# Refining a minibinder against a MerR-type HTH protein

The target is an HTH merR-type domain-containing protein from an unclassified Aeromicrobium, possibly just one domain of it.

Target sequence: MLLKLSEVHRQTGVDVDALKMLIEDKLLVHGVERGRAGHVYLRADCLPTYQSLLGLLRKQLLHELRTAQKHIRRVEQEVEAVRNDLDLAVEDPDAPLGHDLLTLRTRSHDPRGSSLTSALSGLEFSAWAVRRYQDAVQRTQGLAHFQVD

Starting binder, 93 residues: MLFLFFALKFGRLMEKFYKGGGKDEGRFREIIEFLKKQSKELFPDHEEAKKKLRELIKEAEKLPPEEYFSSLDRIYDKFSELHLEIMEEEEEQ

In silico complex, binder last:
Amino acid sequence: MLLKLSEVHRQTGVDVDALKMLIEDKLLVHGVERGRAGHVYLRADCLPTYQSLLGLLRKQLLHELRTAQKHIRRVEQEVEAVRNDLDLAVEDPDAPLGHDLLTLRTRSHDPRGSSLTSALSGLEFSAWAVRRYQDAVQRTQGLAHFQVD
Amino acid sequence: MLFLFFALKFGRLMEKFYKGGGKDEGRFREIIEFLKKQSKELFPDHEEAKKKLRELIKEAEKLPPEEYFSSLDRIYDKFSELHLEIMEEEEEQ
Repeated sequence: MLLKLSEVHRQTGVDVDALKMLIEDKLLVHGVERGRAGHVYLRADCLPTYQSLLGLLRKQLLHELRTAQKHIRRVEQEVEAVRNDLDLAVEDPDAPLGHDLLTLRTRSHDPRGSSLTSALSGLEFSAWAVRRYQDAVQRTQGLAHFQVD
Repeated sequence: MLFLFFALKFGRLMEKFYKGGGKDEGRFREIIEFLKKQSKELFPDHEEAKKKLRELIKEAEKLPPEEYFSSLDRIYDKFSELHLEIMEEEEEQ
């Protein structure tokens, strides 16, 4: 028997928008059926538990948090590269400028590009996301043991 | 669970908004409508919390585009604060 997502919500208490997001992200796949008009249904014998859906949401939030953290670490690495080039330029003023410092100063469009300029793109959002997703993850820390296959 | 979904969905809406330049009124209104819905879903039995959120949302709707992102972030802070207060109140009972 196929259930509309509104019926799944009535039977499980899980928000229809949460179900849609999990299905669109391909985190909830088992038992999902699509009709002729693209309407989405779930098999009644494949209803996910509340706890398994919570685990899927927490897993996705952790993924988003890790992605933002990796971005910040990349920026830190590129800043260190520029700093090293600057230190060398100070110690040996006759040496050619290092690649990372030169491309930053001139803003030239090297085919490989400035690594720092590229890394800075979206950094403000990543910093915001780390703060917000850490808060949400911490609120659900006691629910981590409810992860289901 | 509702707060976990709220945090994830809000974050995705904010990312899309940020990537679009952070000043598009249409996307701002989309997030505002999401926040109005979530205030009722997260706080169904807490009328004072809903009132505080409605007032913040109403103030944000009057702001110029330069303040859209920060205003949405402040409203999220209020959701988070109110959710924690309610959770602490329920644990004492």

The site is mostly helical. One part presents the target's hydrophobic M21, Y50, L54, L57 and L61, bordered by acidic D17, D25 and E64. Another presents its aromatic F125 and W128, followed by R132, D135 and R139. The binder's first helix spans both parts, while its fourth lies along the second.

All structures and binding outcomes here are computational estimates, and none has been measured. Each trial alters the current lead, initially the starting binder, and is compared with it. Changes always refer to binder residues.

## Trial 1: F5→N

F5→N is predicted to be strongly deleterious. In the first helix, F5 rests against target D17, A18 and M21. With asparagine, the model cannot place the binder reliably, which suggests that a small polar amide is a poor substitute for the ring's broad nonpolar surface. F5 stays.

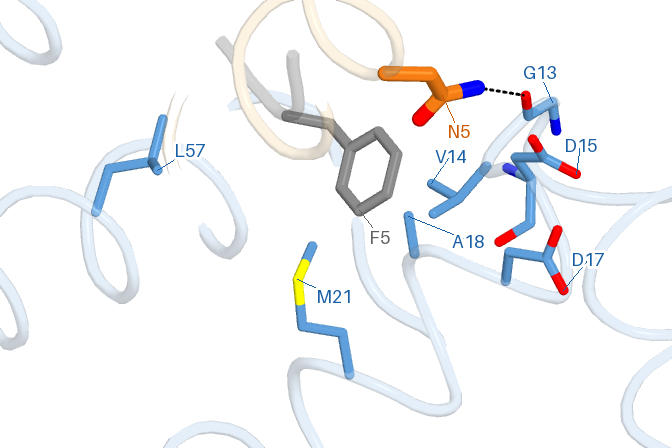
F5→N near target D17, A18 and M21, with the old side chain in gray, the new one in orange and target residues in blue. In every panel, a dashed line is a polar contact in that particular model; some don't hold up in repeat predictions, and the text doesn't count them.

## Trial 2: F69→Y/S80→Y

With F69→Y/S80→Y, both in the fourth helix, predicted binding is reduced. F69 packs against target W128, whereas tyrosine only grazes it. Y80 lies against target D135 and R139 without serine's hydrogen bonds to them, and binder F3 and H83 also lose hold of R139. Either change could be responsible, and neither is kept.

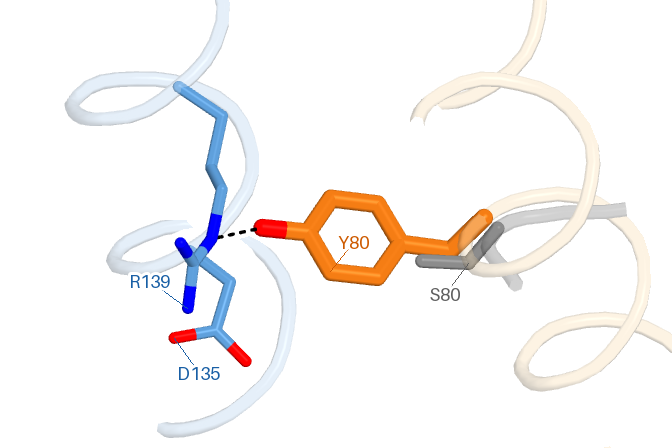
S80→Y beside target D135 and R139.

## Trial 3: M1→Y/H83→Q

M1→Y/H83→Q gives a large predicted loss. The N-terminal methionine touches target V14, Y50, L54 and L57, and its backbone hydrogen-bonds to Y50. Tyrosine retains only the packing with Y50 and L54. Q83 preserves histidine's hydrogen bond to target R139, so suspicion falls on the rigid ring at position 1, although the changes are not tested separately. The lead stands.

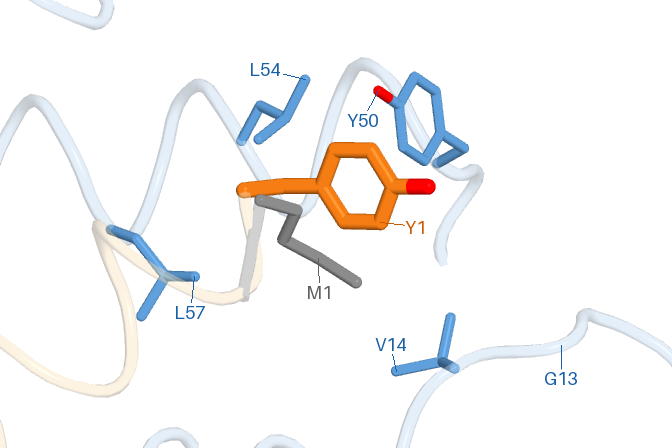
M1→Y near target V14, Y50, L54 and L57.

## Trial 4: L8→F/M87→E

L8→F/M87→E is predicted to impair binding. F8 keeps leucine's contacts with target M21, L57, Q60 and L61 and extends to D25 and L27. Binder L4 and K9 gain contacts too, but M1 loses several, while E87 gives up methionine's faint touch on target R139. The ring may displace the N-terminus, though the glutamate could also contribute. Both are discarded.

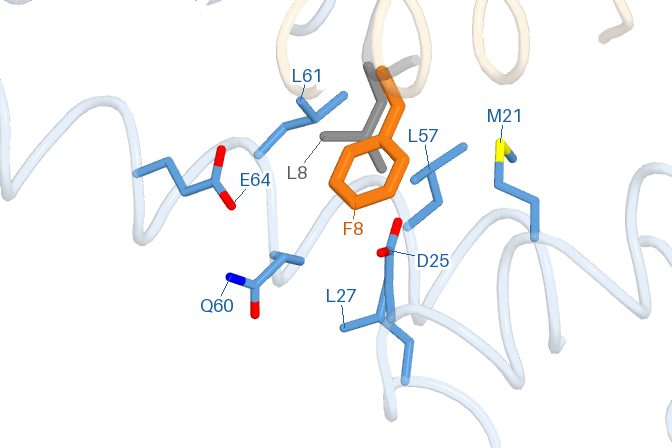
L8→F among target M21, D25, L27, L57, Q60 and L61.

## Trial 5: G11→Y

G11→Y makes the binder less likely to bind, by the model. In the first helix, G11 sits lightly against target F125, W128 and Y133. Tyrosine instead meets target V75, E76 and V79 in a shifted pose, and binder M1 leaves target V14 and Y50. The original space probably cannot hold so large a ring, and glycine remains.

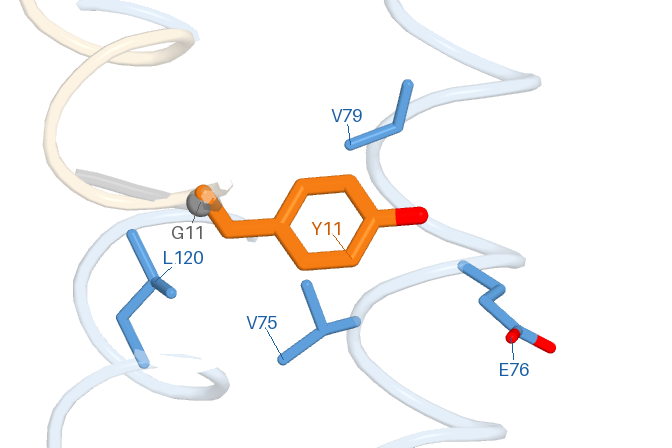
G11→Y near target V75, E76 and V79, with the old binder laid onto the new pose.

## Trial 6: F17→L

F17→L is predicted to be beneficial. Neither side chain makes steady contact with the target. Elsewhere, binder F69 gains packing against target F125, while binder H83 loses its hydrogen bond to target R139. Leucine may subtly alter how the binder's helices settle, but direct contacts do not explain the result. This variant becomes the current lead.

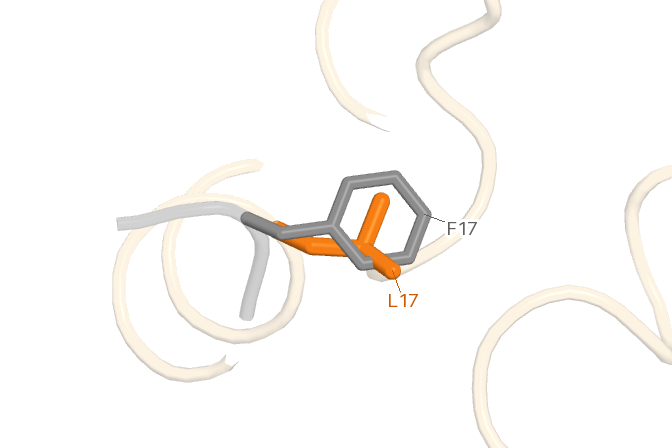
F17→L, with no target residue close enough to draw.

## Trial 7: M1→S/G11→P

Predicted binding is improved by M1→S/G11→P. Serine surrenders methionine's extensive hydrophobic contacts and only brushes target Y50. Proline turns glycine's glancing approach into packing against target W128 and Y133. Although proline often disrupts helices, its compact ring may fill a space too tight for tyrosine. The credit cannot be divided, and both changes enter the lead.

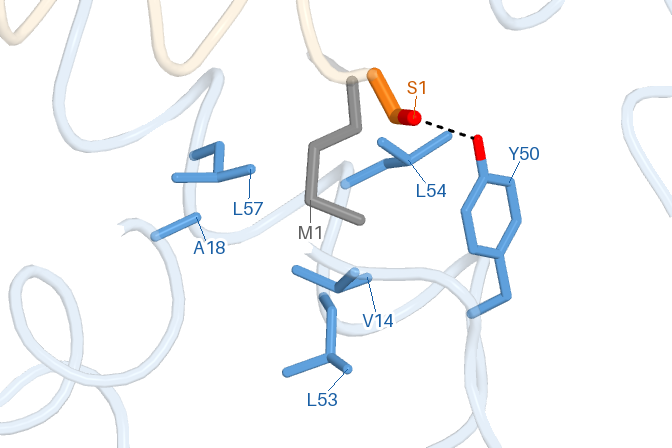
M1→S near target V14, Y50, L53, L54 and L57.

## Trial 8: D73→G

D73→G is predicted to be neutral. In the fourth helix, D73 packs against and hydrogen-bonds to target W128, and forms salt bridges with R131 and R132. Glycine leaves only a faint touch on W128. However, binder P11 and M14 now reach target F125, and binder Y76 reaches W128, which may compensate. The lead retains D73.

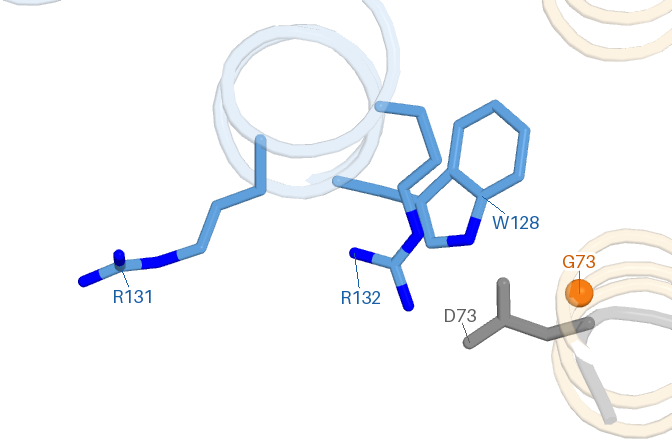
D73→G beside target W128, R131 and R132.

## Trial 9: L2→G/L8→I/S80→A

L2→G/L8→I/S80→A yields a predicted gain. Position 2 hardly touches target D15 before or after, and I8 meets the same target residues as leucine: M21, L57, Q60 and L61. A80 loses serine's side-chain hydrogen bonding but still packs against target R139, with a backbone hydrogen bond to it. Alanine's helix preference or isoleucine's shape may help, though the contacts reveal no clear cause. All three are carried forward.

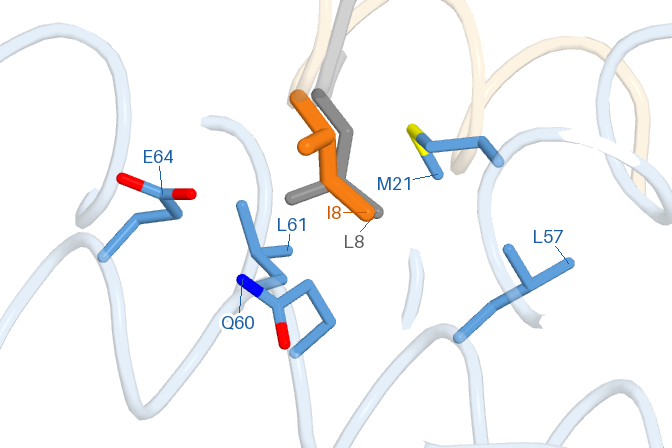
L8→I among target M21, L57, Q60 and L61.

## Trial 10: S1→P/P11→I/A80→Q

S1→P/P11→I/A80→Q is predicted to impair binding severely. In the current lead, S1 packs against target Y50 and L54; proline keeps only Y50. I11 adds target R132 to its neighbours W128 and Y133, while Q80 loses the backbone hydrogen bond to target R139. Binder I8 also separates from target L57. Extra bulk at 11 or 80 may disturb the fit, but no single change can be blamed. None is adopted.

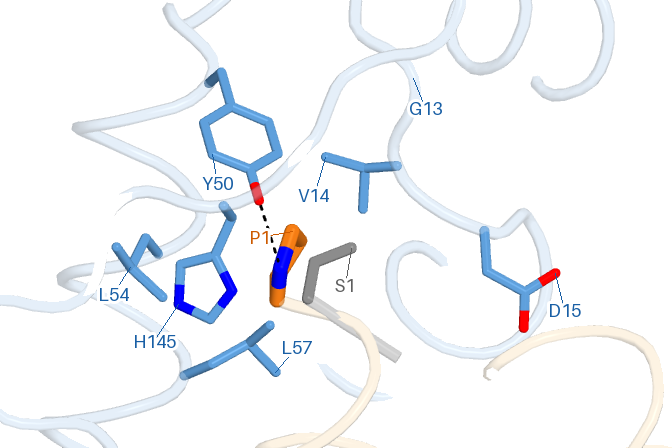
S1→P near target Y50, L54 and L57.

## Trial 11: F5→L/Y18→F

For F5→L/Y18→F, predicted binding is sharply reduced. L5 only skims target D17, losing the ring's packing there and on A18 and M21. Further along the first helix, Y18 packs against target S121 and F125 and hydrogen-bonds to the S121 backbone. Phenylalanine lacks the hydroxyl and makes no lasting contact. The pose shifts, plausibly because both ends of the helix loosen. The lead keeps F5 and Y18.

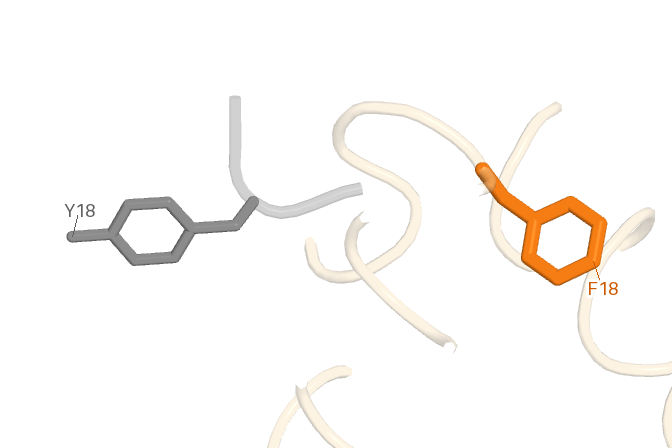
Y18→F, with the old binder laid onto the new pose and no target residue close enough to draw.

## Trial 12: F69→M

F69→M is predicted to be highly deleterious. F69 nestles against target F125 and W128, and with methionine no reliable binding arrangement emerges. A flexible chain probably cannot reproduce the flat ring's fit against these aromatics. Given tyrosine's weaker contact in trial 2, the position seems to suit phenylalanine specifically. F69 is retained.

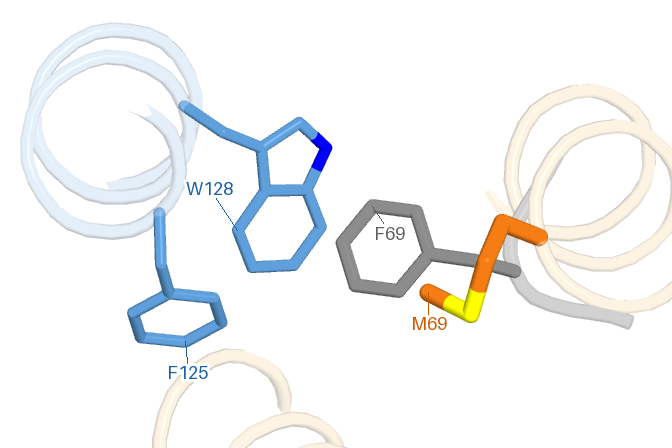
F69→M near target F125 and W128, with the variant laid onto the earlier design's pose.

## Trial 13: E15→I

By the model, E15→I leaves the binder far less likely to bind. E15, in the first helix, packs against target F125, and the isoleucine variant has no convincing pose. Glutamate may lay its methylene groups on the ring while keeping its charge in water, which branched isoleucine cannot imitate. This lone contact does not fully explain so large an effect. E15 stays.

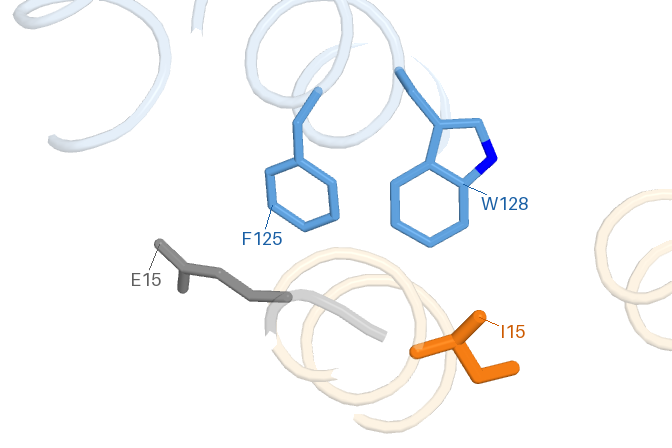
E15→I near target F125 and W128, with the variant laid onto the earlier design's pose.

## Trial 14: S70→E/E88→A/E91→A

Predicted binding is essentially unchanged by S70→E/E88→A/E91→A. None of these fourth-helix positions holds a steady target contact before or after, which probably explains why the charges can be rearranged. The lead stays as it is.

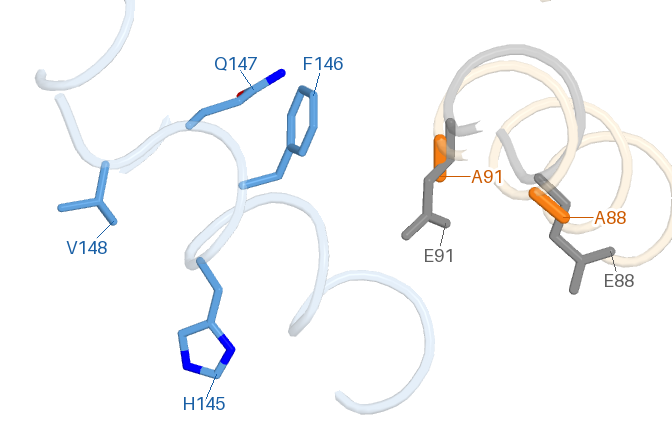
E88→A and E91→A, with target H145, F146, Q147 and V148.

## Trial 15: F5→M/A80→Q

F5→M/A80→Q brings a large predicted loss. M5 touches target L57 in place of D17, A18 and M21. Q80 hydrogen-bonds to target D135 but abandons R139. Binder D73 gains a salt bridge to target R131 while losing its backbone hydrogen bond to R132. The result fits a preference for a ring at 5 and a small residue at 80, without separating the two. Neither change is kept.

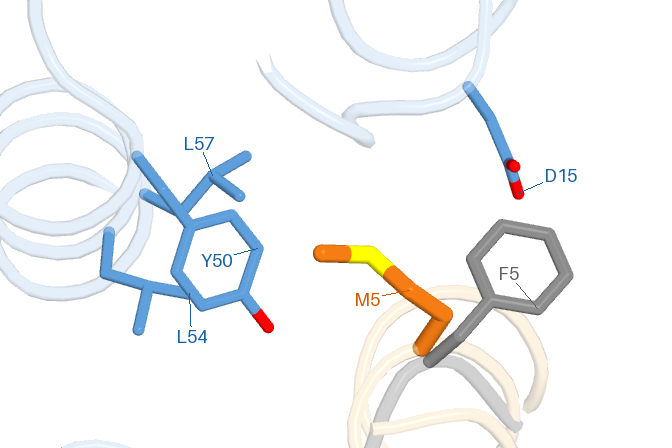
F5→M near target D15, Y50, L54 and L57, with the old binder laid onto the new pose.

## Trial 16: F3→Y

F3→Y is predicted to be neutral. Near the start of the first helix, F3 packs against target R139 and T140. Tyrosine keeps R139 but loses T140, and binder D73 loses its backbone hydrogen bond to target R132. Either ring can apparently cover the arginine, and the hydroxyl offers no evident advantage. F3 remains.

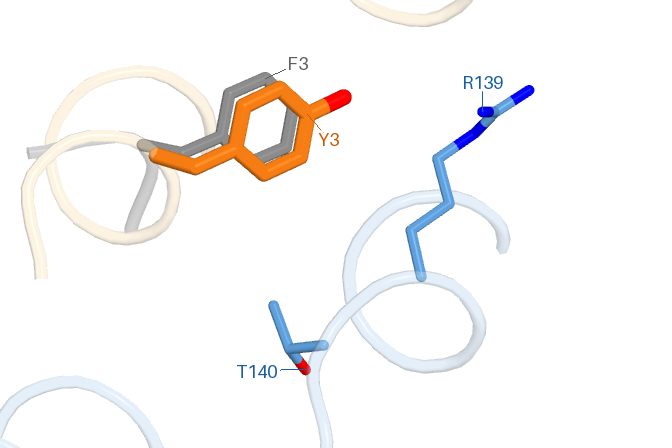
F3→Y beside target R139 and T140.

## The final design

The best design is the lead from trial 9, carrying M1→S/L2→G/L8→I/G11→P/F17→L/S80→A. Its predicted binding is greatly improved over the start, and its interface is modelled with confidence.

Final sequence: SGFLFFAIKFPRLMEKLYKGGGKDEGRFREIIEFLKKQSKELFPDHEEAKKKLRELIKEAEKLPPEEYFSSLDRIYDKFAELHLEIMEEEEEQ

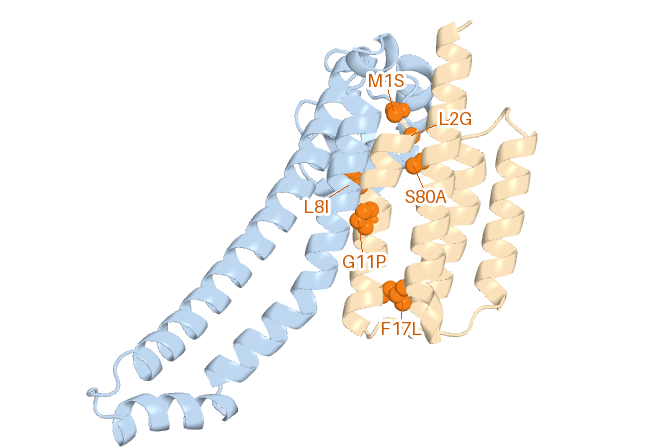
The whole final complex, with the target in pale blue, the binder in pale orange and side chains that differ from the start as orange spheres.

## What this target wants from a binder

The predictions favor phenylalanine at binder position 5, against target A18 and M21, and at 69, against target F125 and W128. They also favor keeping glutamate at 15 beside target F125. Binder Y18, with its hydrogen bond to target S121, looks useful, though it is never changed alone.

Fit appears to matter more than bulk. The best model has aliphatic I8 against target M21, L57 and L61, compact P11 against target W128 and Y133, small A80 beside target R139, and serine at the N-terminus. Each arrives with other changes, so its individual value is uncertain. Leucine at 17 is favored despite lying outside the interface.

Binder L4, F10, M14 and Y76 supply further packing. Salt bridges join binder R12 to target D25 and E64, binder K37 to target D17, and binder D77 to target R132. These positions remain untested. Binder D73 is replaceable by glycine despite its polar contacts, position 3 accepts phenylalanine or tyrosine, and positions 70, 88 and 91 tolerate the combined change tried.

The predictions argue against removing the ring at 5 or 69, placing isoleucine at 15, or putting tyrosine at 11. Less certainly, they disfavor aromatic side chains at 1 and 8 and larger ones at 80.